A tyrosine on a helix of TusB, a subunit of a gammaproteobacterial sulfurtransferase complex, offers a binder both a broad ring to lean on and a hydroxyl for hydrogen bonding. Here that binder is a nanobody.

Target sequence: MNTLHLLNKSPFLGNTFDTVLAFIHEHDGILLTGDAVYALQPNTVFLMKIKQLPVTIYALNEDMTARAIDSTSHDIKIVDYSAFVRLCTEYKKVVTWS

Starting nanobody: QVQLQESGGGLVQAGGSLRLSCAASGSTSGIFLMGWYRQAPGKQRELVAVIFNGRISYADSVKGRFTISRDNAKNTVYLQMDSLRPEDTAVYYCNALQNGAEVEVYWGQGTQVTVSS

Here is the predicted structure of the unmutated complex.
Amino acid sequence: MNTLHLLNKSPFLGNTFDTVLAFIHEHDGILLTGDAVYALQPNTVFLMKIKQLPVTIYALNEDMTARAIDSTSHDIKIVDYSAFVRLCTEYKKVVTWS
Amino acid sequence: QVQLQESGGGLVQAGGSLRLSCAASGSTSGIFLMGWYRQAPGKQRELVAVIFNGRISYADSVKGRFTISRDNAKNTVYLQMDSLRPEDTAVYYCNALQNGAEVEVYWGQGTQVTVSS
């Protein structure tokens, strides 16, 4: 089961992030766009949760740059728009969460 | 369900210009990304340009020569291609992503662009 989960809302607003974690399966991917990239800020509980997942984590570079988030880890794949669109065509299913 | 129809392809001399159009029809509510790919003979399909919620990205090979734009009222995306080169010869495909219960991916059938030297 290869689903790409697109997140675009801040993890600090509501419980969508925890809901996504409940539906995630091995071999899924998470693509952080928009305010969801705030999950990558240091010392957040969300960063700790993300790094424990058995899935691939992607973040859109343009959204990170726009929000002055430059913290990176070898476990987080930073992607540009070309890679973002490619990922949406390569995963079997793509789902947005808001 | 969305149908994508490309138009505006053709034969043009090197240095010339062409404008491609891609009209989205059907149930078009929720389209959040539209873009252009191209495929030359013997090569893999490559992304040319994309609009994602008003934000634009280009392949390095076309930056400064191609301009993508979108008429949201008509759900139509355009690719203005200036300073064309023989290397731009390809079939150009329109792509759209639509939000719903799941994201749906749509492709047009393609339009041929041929740039002669």
């Amino acid at each position: 089961m290869n689903t790409l989960h697109l997140l675009n809302k801040s993890p600090f607003l509501g419980n969508t992030f925890d809901t996504v974690l409940a539906f995630i399966h091995e071999h899924d991917g998470i693509l952080l766009t928009g305010d969801a990239v705030y999950a990558l800020q240091p010392n957040t509980v969300f960063l700790m949760k993300i790094k424990q997942l058995p899935v691939t984590i992607y973040a859109l570079n343009e959204d990170m740059t726009a929000r002055a988030i430059d913290s990176t880890s070898h476990d987080i794949k930073i992607v540009d728009y070309s890679a973002f669109v490619r990922l949406c065509t390569e995963y079997k299913k793509v789902v947005t969460w808001s | 369900q969305v149908q994508l129809q490309e138009s505006g392809g053709g034969l043009v001399q090197a240095g010339g210009s062409l404008r491609l159009s891609c009209a989205a029809s059907g149930s078009t509510s929720g389209i959040f990304l539209m873009g252009w790919y191209r495929q030359a003979p013997g090569k893999q399909r490559e992304l040319v340009a994309v609009i994602f919620n008003g934000r634009i990205s280009y392949a390095d090979s076309v930056k400064g020569r191609f301009t993508i734009s979108r008429d949201n009222a008509k759900n139509t995306v355009y690719l203005q291609m200036d300073s064309l080169r023989p290397e731009d010869t390809a079939v150009y495909y329109c792509n759209a992503l639509q939000n719903g219960a799941e994201v749906e991916v749509y492709w047009g059938q393609g339009t041929q662009v041929t740039v002669s030297s």

The tyrosine is target Y81, numbering each chain sequentially rather than by an antibody scheme. The nanobody's CDR2 loop gathers around it, CDR1 meets target F84 and V85, and CDR3 reaches target C88 and the strand from K93 to T96. All structures and binding outcomes here are computed predictions, untested by experiment. Each mutant is made from and compared with the reference, the best design so far.

## Mutant 1: L97->K

Binder L97, in CDR3, rests against target C88. Replacing it with lysine brings a large predicted loss, and the complex has no reliable pose. A likely reason is the cost of burying a charge against a mostly nonpolar helix face.

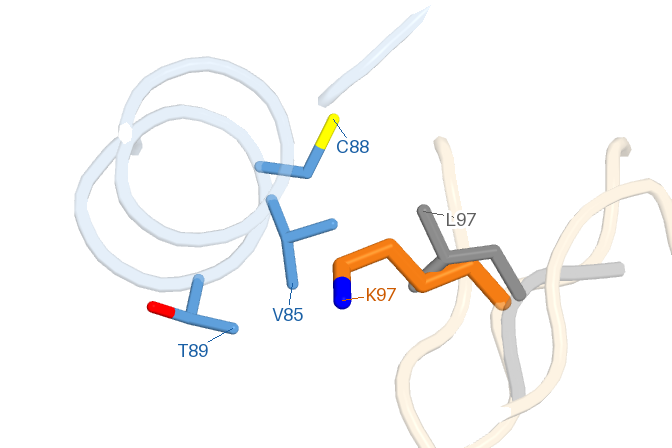
L97->K is overlaid on the reference pose near target V85, C88 and T89, with the old side chain gray, the new one orange and target residues blue. Only one of the repeated predictions is pictured each time, with dashes for its possible hydrogen bonds; the discussion ignores those that don't recur across predictions.

## Mutant 2: L33->F and F52->L

Binder L33 in CDR1 touches target F84 and V85, while binder F52 in CDR2 touches target L60, Y81 and F84. Exchanging their side chains is predicted to destabilize the complex. No dependable pose emerges. Both positions stay hydrophobic, which suggests a problem of shape, though this mutant cannot say where.

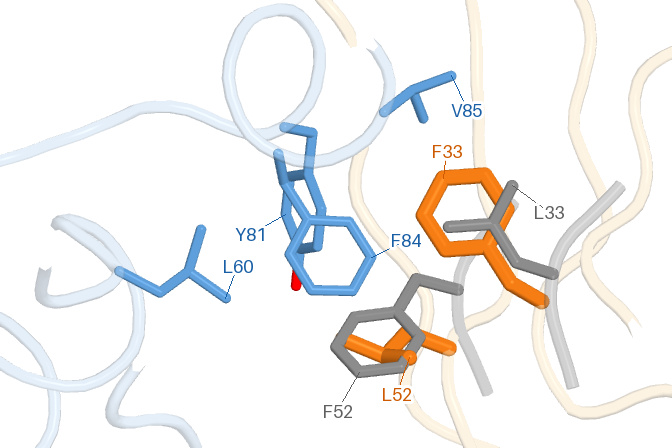
L33->F and F52->L are shown with target L60, Y81, F84 and V85.

## Mutant 3: V50->I

Binder V50, in CDR2, lies against target Y81. Isoleucine leaves predicted binding about level, and the reference stays.

The longer side chain also reaches target V85, and the pose shifts. Binder F32 gains target C88 and V94, and binder N53 hydrogen-bonds to target T96. Meanwhile CDR3 loses its hydrogen bonds to target V94 and T96 and its packing against K93. These changes plausibly cancel.

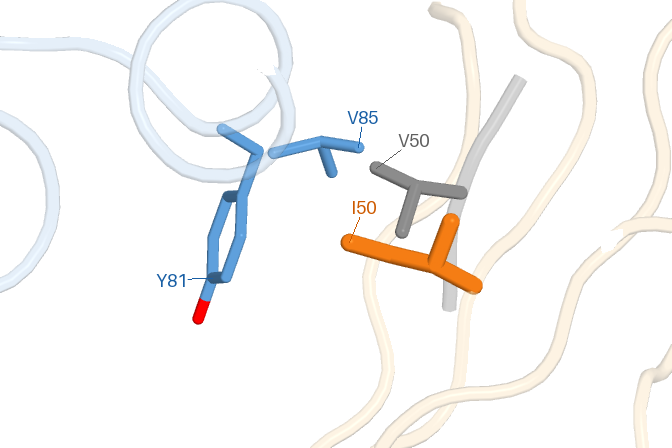
V50->I is shown with target Y81 and V85.

## Mutant 4: I56->V

Binder I56, in CDR2, has no consistent contact with the target. Trimming it to valine makes little predicted difference and is not kept.

The valine grazes target Y81 in a shifted pose. Binder F32 picks up target C88 and V94, and framework L47 meets target Y81, while CDR3 gives up the same strand contacts as in mutant 3. Again the trade appears even.

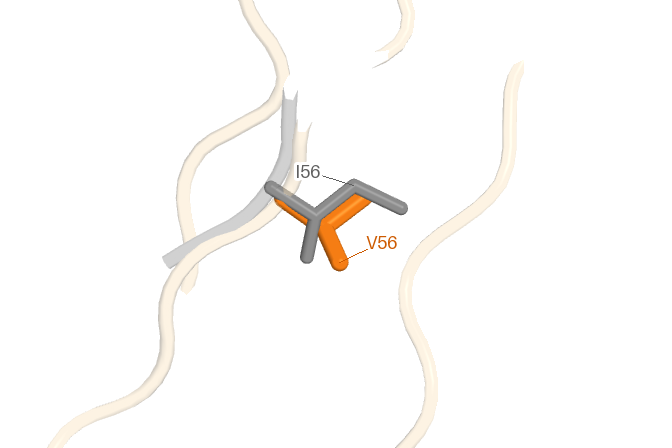
I56->V is shown with the old binder overlaid on the new pose and no target residue near enough to draw.

## Mutant 5: L97->N

Binder L97, the neighbor of target C88, now becomes asparagine. The predicted loss is large, with no trustworthy pose. Asparagine is neutral and close to leucine in size, so charge cannot be the whole explanation at this position. Both it and lysine probably put a polar group where nonpolar packing is needed.

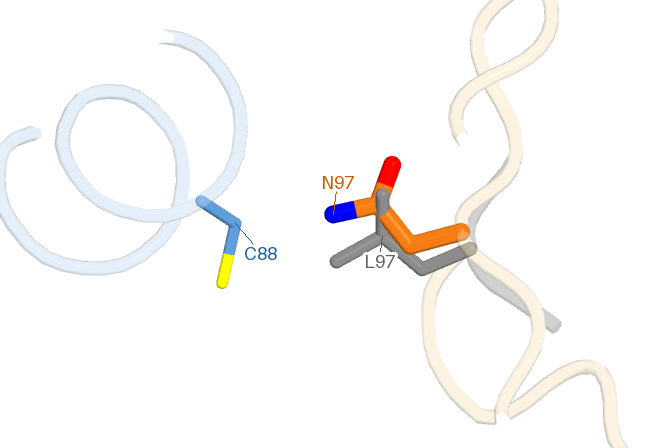
L97->N is overlaid on the reference pose beside target C88.

## Mutant 6: V103->F

Binder V103, in CDR3, packs against target V94, and their backbones share a hydrogen bond. Phenylalanine here is predicted to destabilize the complex severely. The binder cannot be placed with confidence. Backbone pairing requires a close approach, which a bulky ring may prevent.

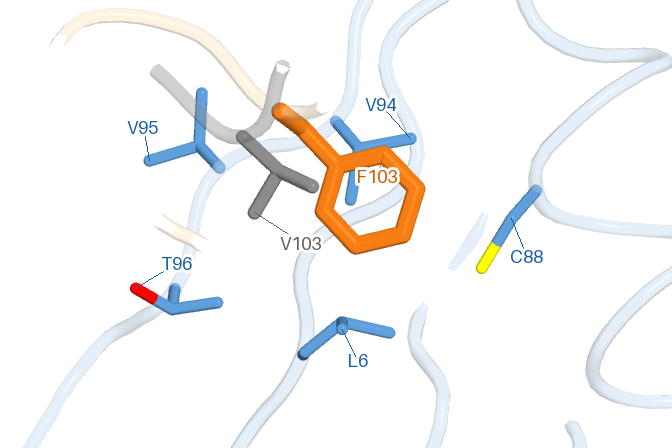
V103->F is shown with target L6, C88, V94, V95 and T96.

## Mutant 7: F52->L

Leucine alone replaces binder F52, whose ring contacts target L60, Y81 and F84. The result is a predicted loss, and the pose is uncertain. Leucine probably cannot match a flat ring's fit against the two target aromatics. This replacement could account for mutant 2, leaving the effect of L33->F unresolved.

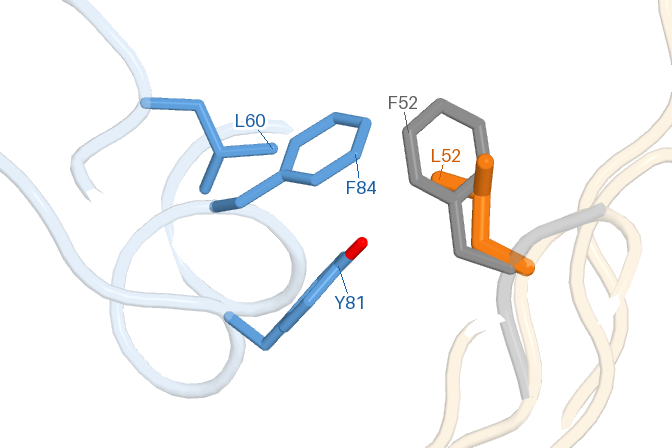
F52->L is overlaid on the reference pose near target L60, Y81 and F84.

## Mutant 8: F32->L

Binder F32, in CDR1, only brushes target L6. Leucine in its place is predicted to destabilize the complex, and no firm pose results. So faint a contact hardly explains this, although the ring might help support its own loop.

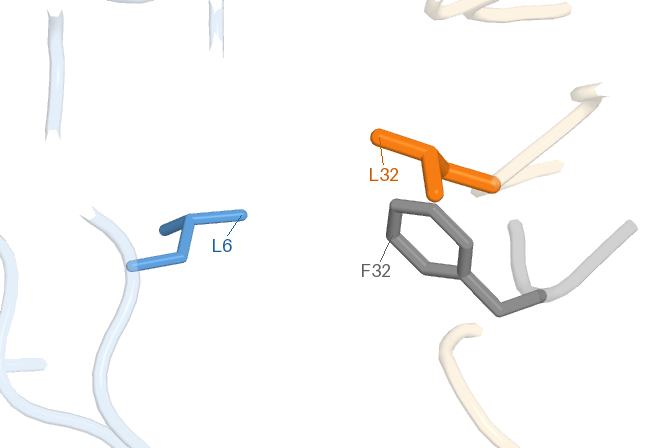
F32->L is shown beside target L6.

## Mutant 9: V103->L

Binder V103, paired with target V94, grows by one carbon to leucine. A large predicted loss follows, without a reliable pose. Valine is compact and branches at its beta carbon, which favors an extended backbone. Leucine and phenylalanine are both larger and lack that branch, so either feature could matter.

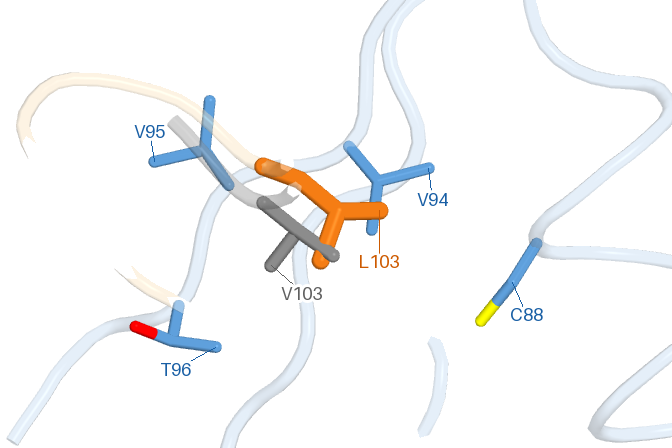
V103->L is overlaid on the reference pose near target C88, V94, V95 and T96.

## Mutant 10: N53->R

Binder N53, in CDR2, makes no lasting contact with the target. Arginine gives a large predicted gain, and this mutant becomes the reference.

R53 lightly touches target N8 and T96. Its length may bring hydrogen-bond donors within reach of these polar residues, but such slight contacts do not explain the size of the gain.

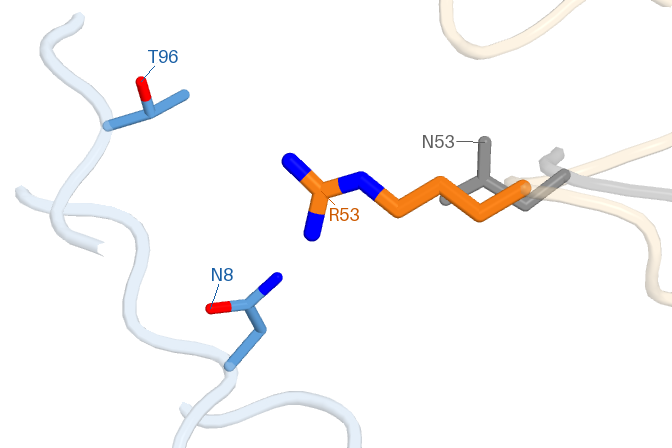
N53->R is shown with target N8 and T96.

## Mutant 11: F52->I

In the new reference, binder F52 contacts target T33 as well as L60, Y81 and F84. Isoleucine is predicted to destabilize the complex greatly, leaving no credible pose. Together with the leucine result, this suggests that hydrophobicity is insufficient here without a ring.

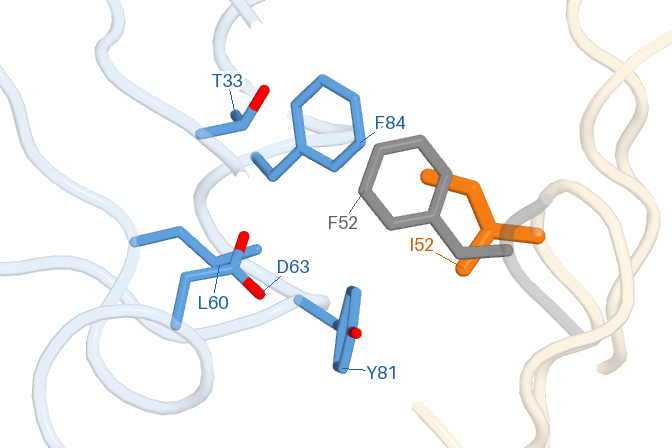
F52->I is shown with target T33, L60, D63, Y81 and F84.

## Mutant 12: E102->A

Binder E102, in CDR3, lies against target K93. With alanine, predicted binding is essentially unchanged, so the reference keeps glutamate.

A102 still touches target K93, while binder L33 loses contact with target V85. The negative charge appears dispensable, even though it forms a salt bridge with that lysine in the starting design.

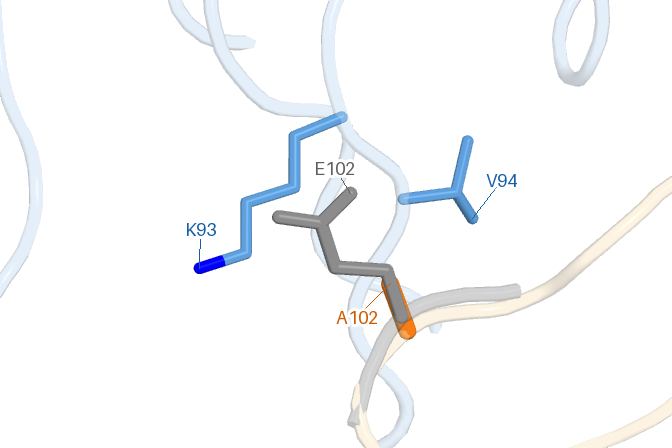
E102->A is shown with target K93 and V94.

## Mutant 13: V50->F

Phenylalanine replaces binder V50, next to target Y81. This brings a large predicted loss and no settled pose. Since isoleucine is tolerated, the space seems to admit one extra carbon but not a whole ring.

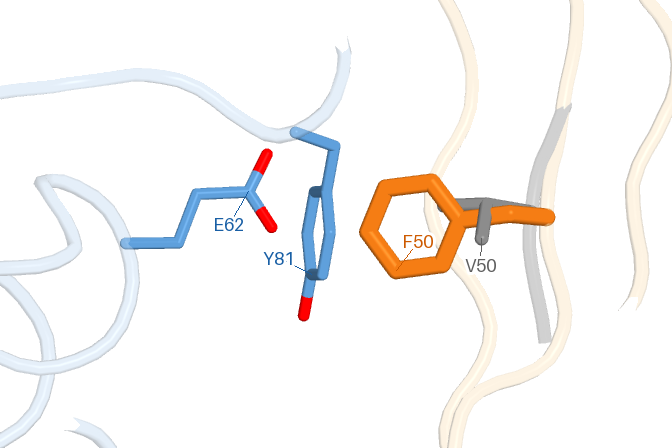
V50->F is overlaid on the reference pose near target E62 and Y81.

## Mutant 14: V103->L with R53 present

Binder V103, the backbone partner of target V94, again becomes leucine, now in the reference carrying R53. The predicted loss is again large and the pose unresolved. The CDR2 arginine apparently cannot offset a poor fit at the strand.

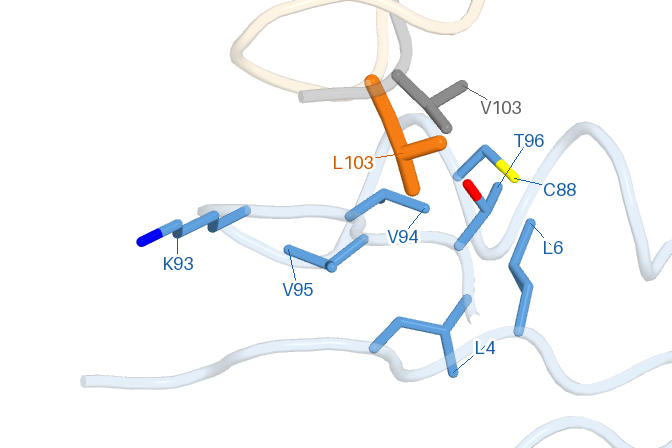
V103->L is overlaid on the reference pose near target L4, L6, C88 and K93 through T96.

## Mutant 15: F52->Y

Tyrosine adds a hydroxyl to binder F52, which sits among target T33, L60, Y81 and F84. The replacement is predicted to stabilize the complex and joins R53 in the reference.

Y52 keeps those contacts and hydrogen-bonds to target T33. Elsewhere, binder F32 settles against target L6, and binder R55 is no longer near the like charge of target R67. The likely advantage is that tyrosine preserves the ring that leucine and isoleucine lack while engaging a polar neighbor.

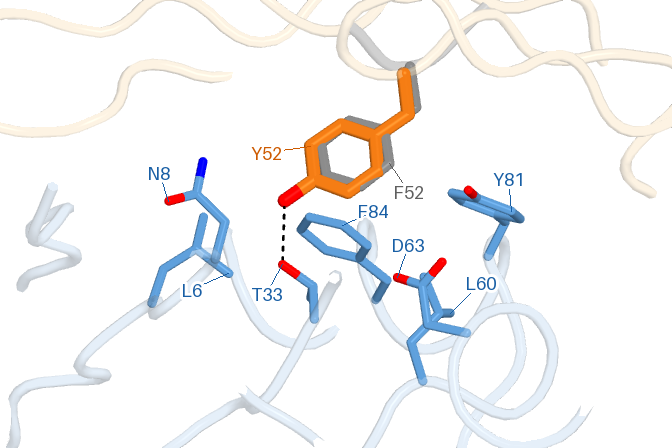
F52->Y is shown with target L6, N8, T33, L60, D63, Y81 and F84.

## Mutant 16: L33->I

Binder L33 spans target F84 and V85. Its isomer isoleucine produces a large predicted loss.

I33 retains target F84 but loses V85. Binder F32 also loses its packing against target L6, and binder R55 is back near target R67. With volume unchanged, moving the branch toward the backbone probably spoils the fit to the helix.

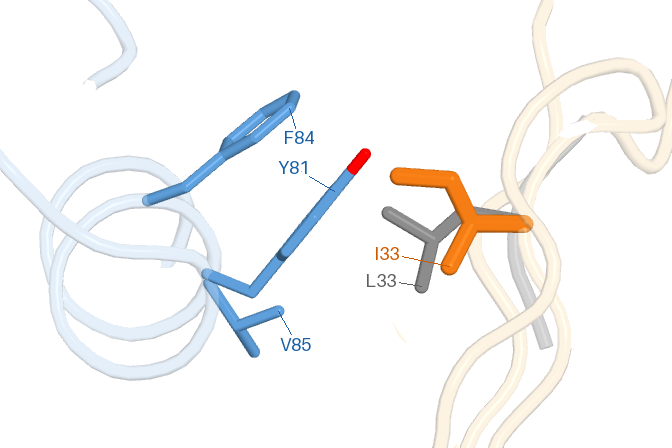
L33->I is shown with target Y81, F84 and V85.

## Mutant 17: N95->S and L97->F

In the reference's CDR3, N95 skims target V85 and L97 now leans on target F84. Serine and phenylalanine together are predicted to destabilize the complex sharply. No reliable pose is found. The ring may crowd the helix, or serine may remove support for the loop, but the two effects cannot be separated.

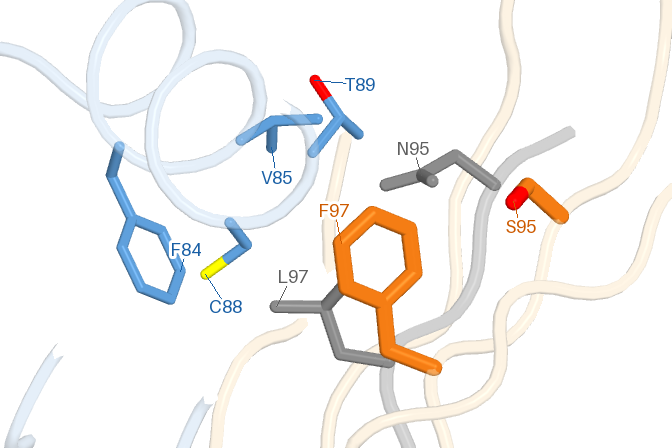
N95->S and L97->F are shown with target F84, V85, C88 and T89.

## Mutant 18: S57->T and E102->Y

Binder S57, in CDR2, hydrogen-bonds to target E62 and touches Y81, while binder E102 rests on target K93. Threonine and tyrosine together yield a predicted gain, and both enter the reference.

T57 packs against target E62 and Y81 without the old hydrogen bond. Y102 hydrogen-bonds to target K93 and lies across K93, V94 and V95. New hydrogen bonds link binder Y37 to the backbone of target Y81, and binder R53 to target T96. In exchange, binder Y52 loses target L60, binder N99 loses its hydrogen bond to target T96, and binder R55 approaches target R67 again. Broader coverage of the strand is a plausible benefit, but neither replacement can be credited alone.

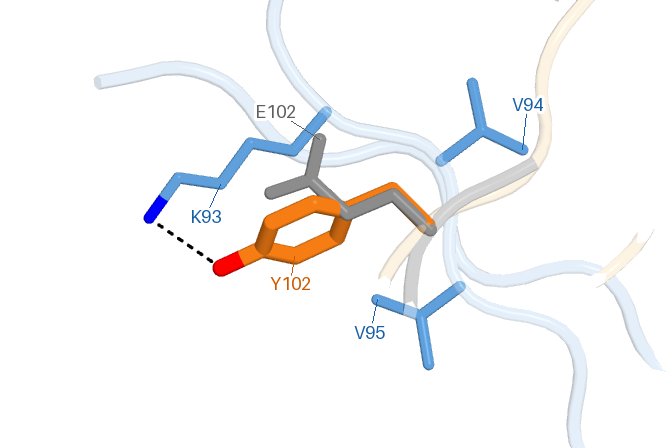
E102->Y is shown with target K93, V94 and V95.

## Mutant 19: V105->R

Binder V105, in CDR3, sits against target C88 and T89. Arginine causes a large predicted loss, with no dependable pose, and is not kept. As with lysine at binder position 97, a long charged side chain probably suits this helix surface poorly.

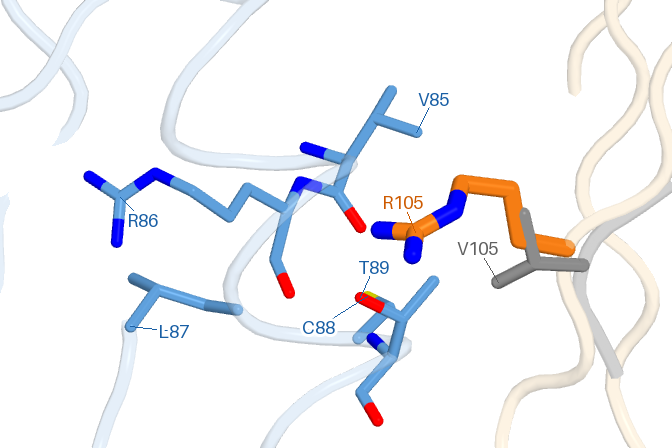
V105->R is overlaid on the reference pose near target V85 through T89.

## The final design and what TusB favors

The best design is mutant 18, which carries F52->Y, N53->R, S57->T and E102->Y. It shows a large predicted gain over the start, and its interface is modelled with confidence.

Final nanobody: QVQLQESGGGLVQAGGSLRLSCAASGSTSGIFLMGWYRQAPGKQRELVAVIYRGRITYADSVKGRFTISRDNAKNTVYLQMDSLRPEDTAVYYCNALQNGAYVEVYWGQGTQVTVSS

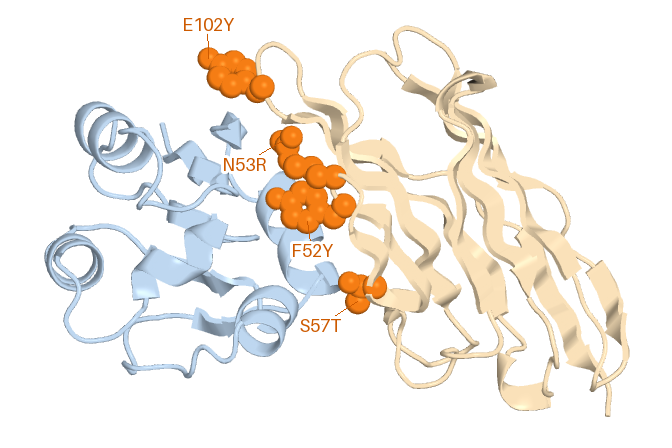
The final complex is shown with the target pale blue, the binder pale orange and side chains that differ from the start as orange spheres.

Along the target helix from Y81 to T89, the predictions favor closely fitted aliphatic side chains on the binder: leucine at 33 and 97, valine at 105, and valine or isoleucine at 50. Framework Y37, L47 and W107 complete that surface. Binder position 52 does best with a ring, especially a tyrosine that can hydrogen-bond to target T33, and position 32 prefers phenylalanine to leucine.

At the target strand, the predictions favor binder V103 for backbone pairing with target V94, and binder R53 reaching toward target N8 and T96. Binder T57 and Y102 are supported as a pair, with no evident need for a negative charge at 102.

The binder replacements they argue against are polar or charged groups at 97, arginine at 105, a ring at 50, extra bulk at 103, loss of the ring at 52, and even the change in branching from leucine to isoleucine at 33.